Substitutions in a minibinder against a Prevotella peptidyl-prolyl cis-trans isomerase

The target is a peptidyl-prolyl cis-trans isomerase from Prevotella.

Target sequence: MIKNIVKFLLMALPLVMASCSETPGEPSEFEDWQNRNETYFNNLYQTAKSNPARYKVIRSWDLPENVATNPDNYIVAEVLHEGTSTESPMYTDSVTIHYRGCFIPTTSYPAGYVFDQTWTGDYDLTTMNSTTYTASTFIDGFTTALLNMHPGDRWRVTIPYALGYGKSTYAPSGATTSIPGYSTLVFDLTLVSFHRPGTTRP

Starting binder sequence: MSYKITYEVEPIKLDNGSDAYRVDFTVRRFDDDGNDDGVVYLKEYELYHVNGPPPIDEDQLKRYTARMAEDLLEQVKELEA

Predicted complex (target, then binder):
Amino acid sequence: MIKNIVKFLLMALPLVMASCSETPGEPSEFEDWQNRNETYFNNLYQTAKSNPARYKVIRSWDLPENVATNPDNYIVAEVLHEGTSTESPMYTDSVTIHYRGCFIPTTSYPAGYVFDQTWTGDYDLTTMNSTTYTASTFIDGFTTALLNMHPGDRWRVTIPYALGYGKSTYAPSGATTSIPGYSTLVFDLTLVSFHRPGTTRP
Amino acid sequence: MSYKITYEVEPIKLDNGSDAYRVDFTVRRFDDDGNDDGVVYLKEYELYHVNGPPPIDEDQLKRYTARMAEDLLEQVKELEA
């Protein structure tokens, strides 16, 4: 079970290295990255606050209300499809999901470089392989989304770096790619189902 | 019925070399008269990747294991219902 790697597969290393883009007169792919990511998230946060029919602004699961005073203490979820279930997973539940994660847009990747995904090609629930994980094994922003989703939900979840991989470049041992520090992350996330894990009687 | 949940935490390495913790919960049950029914459930979790590297700090570890204990208590109530 530990070998089920939930995170950080197949990272977008070439995109990070796209600082080697040599087009004359164009900024580098990741120039001013912190400001671009902060601006992207803060703008989306304000848009979401003004449009509650389309967006959910959700406080991090790990922060009490009296601590969550900044936009980067929240995720923004755009509801792409609403399921019919009313139950949500707990922190320790097993979740069955589909996801595709990308960075914010860059010159070479106007839709955002895909740094990790569970499916390729077109979104199609009849052909996509699902993957099962414990909800607690993700970065805080991703787990926050899962704890508020219902089976059948499909959300576009935007996660500020404070609830993602933080200020430092994340490149775990054995990974083929890295996530630059300060990255806002955008996930196309579907919750298929969840269940309570087993227990053992002695 | 009442329950006492205790746990032990051990640092571990995942297969990919990342740091994590193994959290082993023990659930002990007491009847309405206060008699010790003994250990009724065991549960092992792995805790990792909550806030990225380096390792989860001490305050985060306490909050995360407390949430795991809360979840386990809820699950036990469902099993015992």
């Amino acid at each position: 079970m530990i070998k089920n790697i939930v995170k950080f597969l197949l990272m977008a290393l070439p995109l990070v290295m796209a600082s080697c883009s040599e087009t004359p007169g164009e900024p580098s792919e990741f120039e001013d990255w912190q400001n671009r990511n902060e601006t992207y998230f803060n703008n989306l946060y304000q848009t979401a606050k003004s449009n509650p029919a389309r967006y959910k602004v959700i406080r991090s699961w790990d922060l009490p209300e009296n601590v969550a005073t900044n936009p980067d203490n929240y995720i923004v979820a755009e509801v792409l499809h609403e399921g019919t279930s009313t139950e949500s997973p707990m922190y320790t539940d097993s979740v069955t999901i589909h996801y595709r994660g990308c960075f914010i847009p860059t010159t070479s990747y106007p839709a955002g470089y895909v740094f990790d995904q569970t499916w390729t090609g077109d979104y199609d629930l009849t052909t996509m392989n699902s993957t099962t994980y414990t909800a607690s094994t993700f970065i805080d922003g991703f787990t926050t989304a899962l704890l508020n989703m219902h089976p059948g939900d499909r959300w576009r979840v935007t996660i500020p770096y404070a609830l993602g991989y933080g200020k430092s470049t994340y490149a775990p041992s054995g990974a083929t790619t890295s996530i630059p520090g300060y990255s806002t992350l955008v996930f196309d996330l579907t919750l298929v189902s969840f269940h309570r894990p087993g227990t053992t009687r002695p | 019925m009442s329950y006492k949940i205790t746990y032990e935490v051990e640092p571990i390495k995942l297969d990919n070399g990342s740091d994590a913790y193994r959290v082993d919960f023990t659930v002990r049950r007491f009847d309405d008269d206060g008699n010790d029914d003994g250990v009724v459930y065991l549960k092992e979790y792995e805790l990792y990747h909550v806030n990225g590297p380096p390792p989860i700090d001490e305050d985060q570890l306490k909050r995360y294991t407390a949430r795991m204990a809360e979840d386990l208590l809820e699950q036990v109530k469902e099993l015992e219902a």

All structures and binding changes described here are computational predictions, unconfirmed by measurement.

1. Problem: Tyr45, in the binder's third strand, rests against target Thr92. Is the interaction likely to be reinforced by p.Tyr45Arg? Solution: No, it is likely to be severely undermined, and the starting design stays. The variant cannot be placed reliably on the target. An aromatic ring probably suits this spot better than a flexible, charged chain.

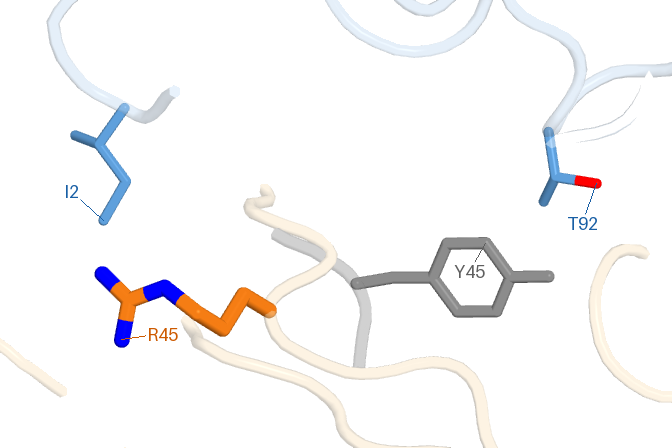
p.Tyr45Arg overlaid on the earlier pose near target Ile2 and Thr92, with the old side chain gray, the new one orange and target residues blue. These views use one predicted model apiece and draw its polar contacts as dashes; some don't hold up in repeat predictions, and the text doesn't count them.

2. Problem: Tyr64, in the binder's helix, contacts target Trp61 and Asp62 and hydrogen-bonds to Asp140. Is the p.Tyr64Phe variant predicted to bind more strongly? Solution: No, it appears to bind far more weakly and is dropped. No dependable binding arrangement emerges. Phenylalanine lacks only the hydroxyl, suggesting that this polar group matters beside the target's aspartates.

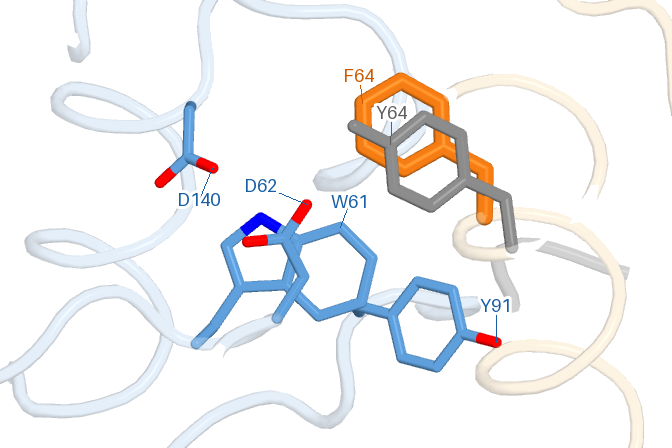
p.Tyr64Phe with target Trp61, Asp62, Tyr91 and Asp140.

3. Problem: Binder Val40, in the third strand, grazes target Thr200, Arg201 and Pro202, while binder Leu79, in the helix, grazes target Thr199. Would p.Val40Trp with p.Leu79Tyr disrupt binding? Solution: Yes, predicted binding weakens, and neither is kept. Trp40 lies against target Arg201, while Tyr79 only brushes target Pro197 and Thr199. These contacts do not explain the loss, and neither substitution can be singled out.

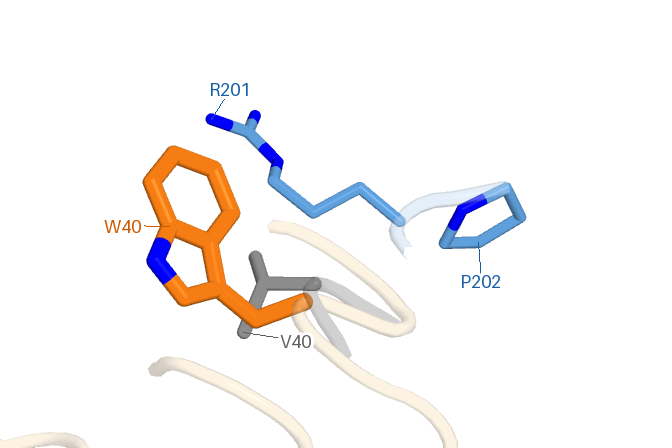
p.Val40Trp with target Arg201 and Pro202.

4. Problem: Binder Tyr41, in the third strand, leans on target Arg201. Is the interaction likely to be reinforced by p.Tyr41Val? Solution: No, it is likely to be greatly undermined, so tyrosine stays. The variant's placement is uncertain. Valine may be too short to replace the broad surface that a ring offers arginine.

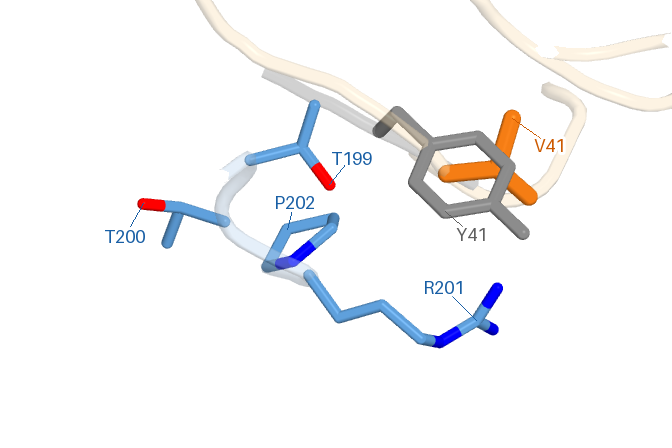
p.Tyr41Val overlaid on the earlier pose, with target Thr199, Thr200, Arg201 and Pro202.

5. Problem: Binder Glu46, in the third strand, touches target Ile2. Is the p.Glu46Arg variant predicted to bind more strongly? Solution: No, it appears comparable and is not adopted. Arg46 finds no lasting partner on the target, so the original contact probably contributes little.

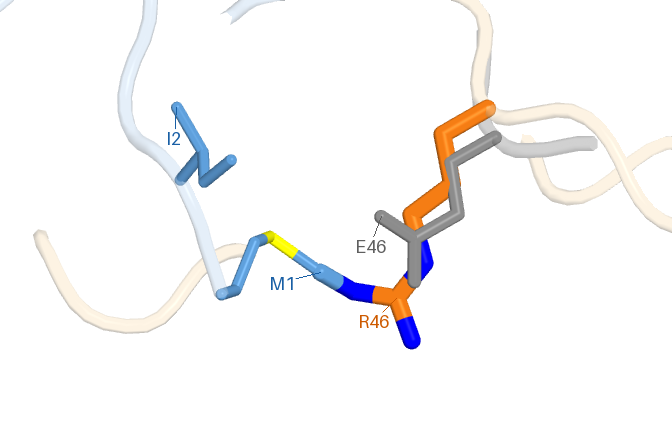
p.Glu46Arg with target Met1 and Ile2.

6. Problem: Val50, in a binder loop, just reaches target Ile139. Would p.Val50Ile disrupt binding? Solution: No, it enhances predicted binding, giving the best design so far. Ile50 nestles against target Tyr133 and Thr137, and its backbone hydrogen-bonds to that of Thr137. The slightly larger hydrophobic side chain may fill the space better and settle the loop where the backbones can pair.

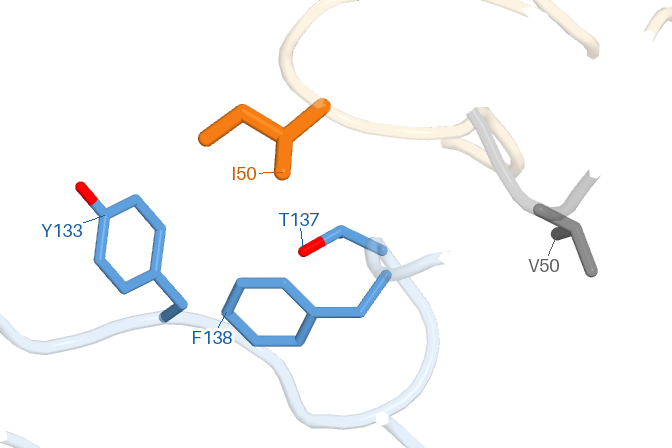
p.Val50Ile with target Tyr133, Thr137 and Phe138, the old binder overlaid on the new pose.

7. Problem: Binder Leu47, in the third strand, skims target Tyr91. Binder Asp71, in the helix, contacts target Met90 and Thr92, hydrogen-bonding to the Tyr91 and Thr92 backbone and the Thr92 side chain. Is the interaction likely to be reinforced by p.Leu47Arg with p.Asp71Ser? Solution: No, it is likely to be badly undermined, and both are discarded. The complex cannot be modelled with confidence. Serine may fail to reproduce aspartate's hydrogen bonds, but the new arginine could also be responsible.

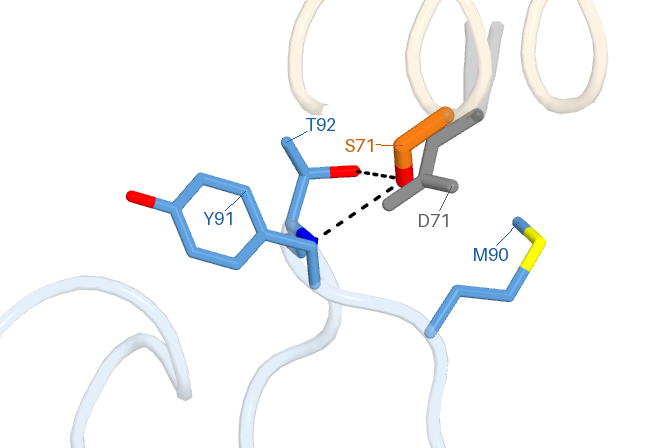
p.Asp71Ser with target Met90, Tyr91 and Thr92.

8. Problem: Binder Gln75, in the helix, lies against target Arg196 and Pro197 and hydrogen-bonds to the latter's backbone. Is the p.Gln75His variant predicted to bind more strongly? Solution: No, it appears comparable, and the best design so far is unchanged. His75 keeps the same contacts, although others shift nearby. Histidine can probably stand in for glutamine as a hydrogen-bond donor.

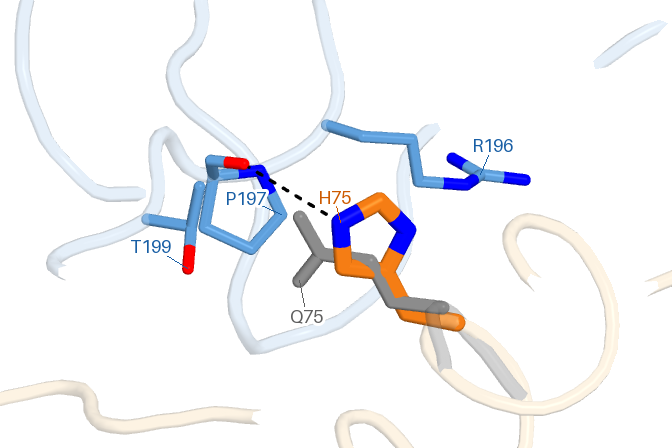
p.Gln75His with target Arg196, Pro197 and Thr199.

9. Problem: Binder Lys43, in the third strand, contacts target Pro197 and Thr199 and hydrogen-bonds to the Gly198 backbone. Binder Gln75 meets target Arg196 and Pro197 as before. Would p.Lys43Tyr with p.Gln75His disrupt binding? Solution: No, predicted binding is enhanced, and both join Ile50 in the best design so far. Tyr43 rests on target Pro197 and Thr199, His75 rests on target Arg196 and Pro197, and each hydrogen-bonds to Thr199. Since p.Gln75His alone changes little, the gain probably depends on Tyr43, by itself or with histidine. Its ring may cover the proline better than lysine does.

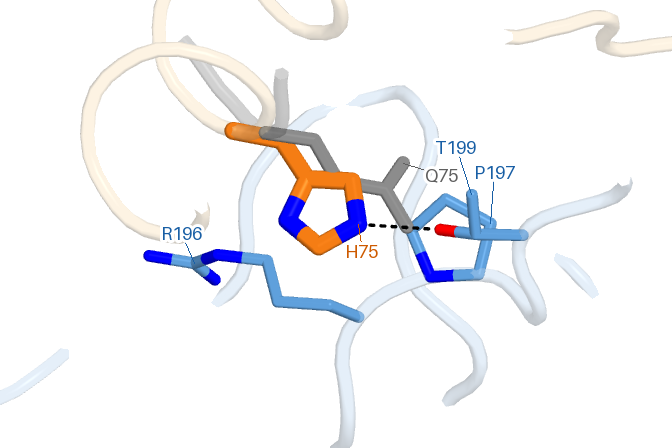
p.Gln75His in the paired variant, with target Arg196, Pro197 and Thr199.

10. Problem: In the binder's third strand, Tyr43 holds those contacts, while Tyr45 now touches target Thr92 and Thr134 and hydrogen-bonds to the Thr92 backbone. Is the interaction likely to be reinforced by p.Tyr43Asp with p.Tyr45Asn? Solution: No, it is likely to be sharply undermined, and both tyrosines stay. No trustworthy bound structure results. Short polar side chains probably cannot replace the rings' surface, though each substitution's share is unknown.

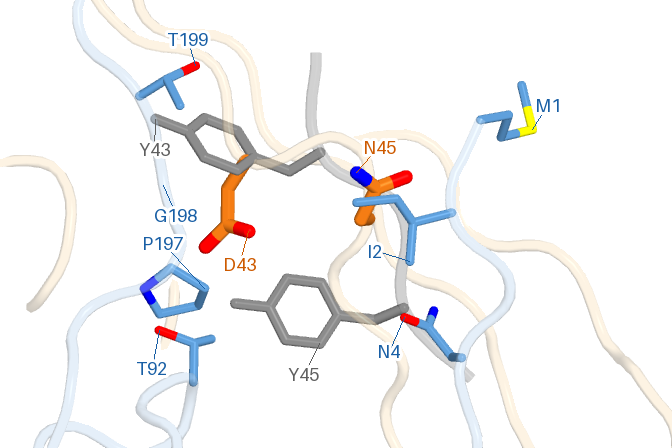
p.Tyr43Asp and p.Tyr45Asn with target residues including Thr92, Pro197, Gly198 and Thr199.

11. Problem: Binder Tyr45 still touches target Thr92 and Thr134 and bonds to the Thr92 backbone. Is the p.Tyr45Leu variant predicted to bind more strongly? Solution: No, it appears to bind more weakly and is set aside. Leu45 still meets target Thr92 but loses the hydrogen bond and the Thr134 contact, and binder Tyr43 loses its bond to target Thr199. Hydrophobic bulk seems to do only part of tyrosine's job.

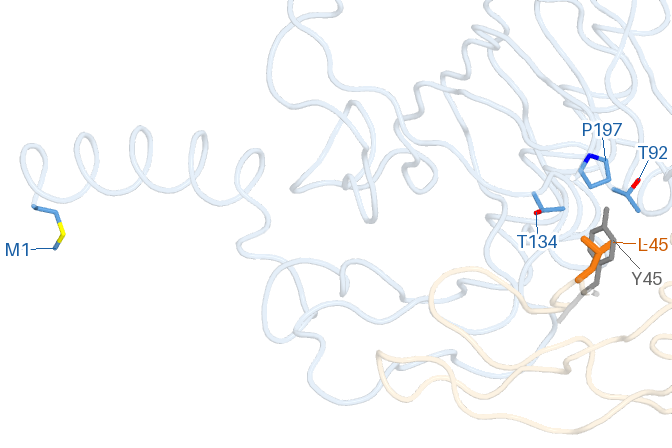
p.Tyr45Leu with target Met1, Thr92, Thr134 and Pro197.

12. Problem: Binder Asn51, in a loop, touches target Tyr170 and hydrogen-bonds through its own backbone to target Tyr165. Would p.Asn51Asp disrupt binding? Solution: No, predicted binding looks undisturbed, though asparagine is retained. Asp51 makes only glancing contact with those tyrosines, suggesting that the closer contacts are dispensable.

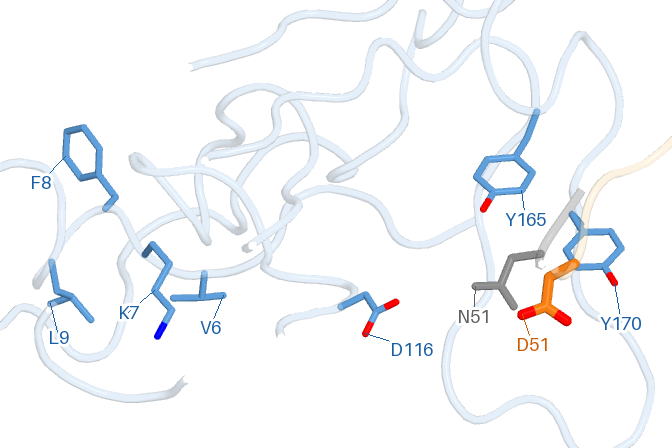
p.Asn51Asp with target residues including Asp116, Tyr165 and Tyr170.

13. Problem: Binder Leu72, in the helix, sits against target Thr92. Is the interaction likely to be reinforced by p.Leu72Pro? Solution: No, it is likely left as is, and leucine stays. Pro72 has no consistent target contact. Binder Tyr43 and Tyr45 lose hydrogen bonds to the target while binder Leu42 and Asp71 gain them, perhaps in compensation. Proline usually destabilizes helices, so this tolerance deserves caution.

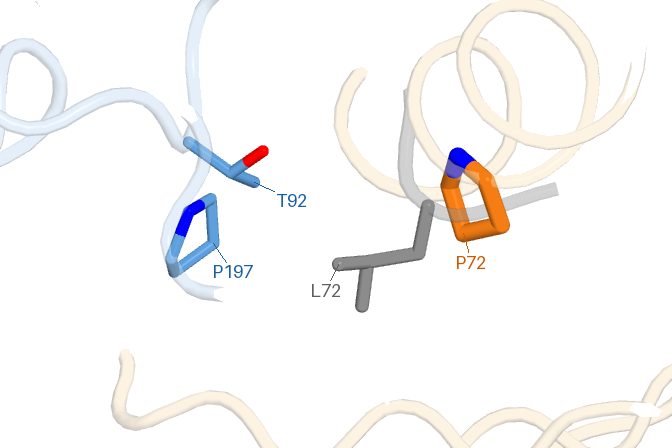
p.Leu72Pro with target Thr92 and Pro197.

14. Problem: Binder Arg67, in the helix, lies against target Trp61 and Tyr91. Is the p.Arg67His variant predicted to bind more strongly? Solution: No, it appears comparable and is not carried forward. His67 meets the same rings, so covering them may matter more than carrying a positive charge.

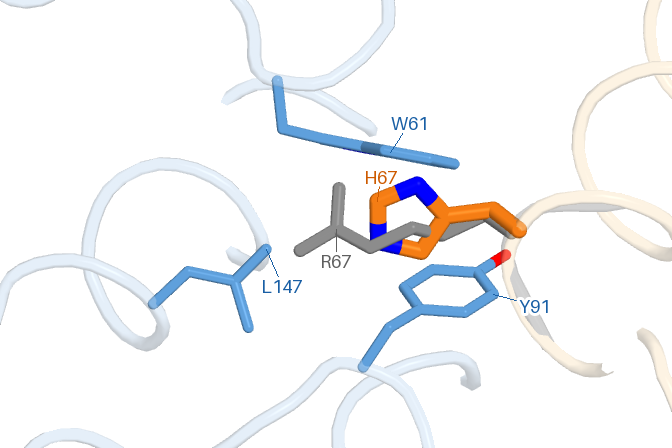
p.Arg67His with target Trp61, Tyr91 and Leu147.

15. Problem: Binder Pro53, in a loop, contacts target Tyr165 and Tyr170. Would p.Pro53Ala disrupt binding? Solution: No, it enhances predicted binding and is kept. Ala53 retains both contacts, binder Asn51 gains a hydrogen bond to target Tyr170, and binder Pro54 now meets target Tyr165, although binder Tyr45 leaves target Thr134. Removing proline's constraint may let the loop fit the tyrosines better.

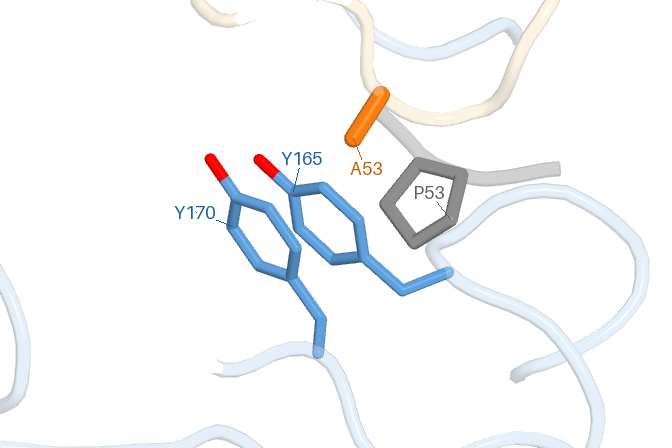
p.Pro53Ala with target Tyr165 and Tyr170.

The best design overall carries p.Lys43Tyr, p.Val50Ile, p.Pro53Ala and p.Gln75His. It is predicted to bind far better than the starting design, with a confidently modelled interface.

Final binder sequence: MSYKITYEVEPIKLDNGSDAYRVDFTVRRFDDDGNDDGVVYLYEYELYHINGAPPIDEDQLKRYTARMAEDLLEHVKELEA

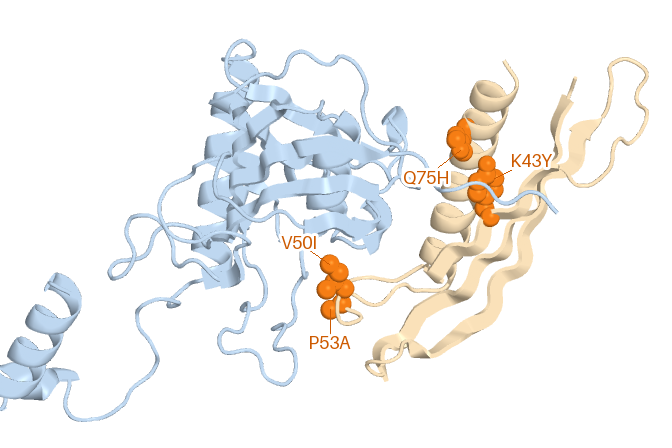
The whole final complex, with the target pale blue, the binder pale orange and side chains that differ from the start as orange spheres.

The predictions favor tyrosines along the binder's third strand: Tyr41 against target Thr199 and Arg201, Tyr43 against target Pro197 and Thr199, and Tyr45 at target Thr92. The benefit of Tyr43 is seen alongside binder His75. In the following binder loop, they favor hydrophobic isoleucine at position 50, against target Tyr133, Thr137 and Phe138, and alanine over proline at 53.

In the binder's helix, they favor a hydroxyl-bearing ring at 64, even though its bond to target Asp140 is not evident in the final model. Binder Asp71 is probably worth preserving for its bonds to the target backbone. Binder Arg63 and Glu78 form salt bridges with target Asp62 and Arg196, respectively, and binder Leu42 pairs backbones with target Thr200, but these positions are untested.

Binder positions 46, 51, 67 and 72 tolerate the substitutions tried, without predicted gain. The predictions argue against trading the interface tyrosines for smaller or charged residues, placing bulky aromatics at 40 and 79 together, and combining arginine at 47 with serine at 71.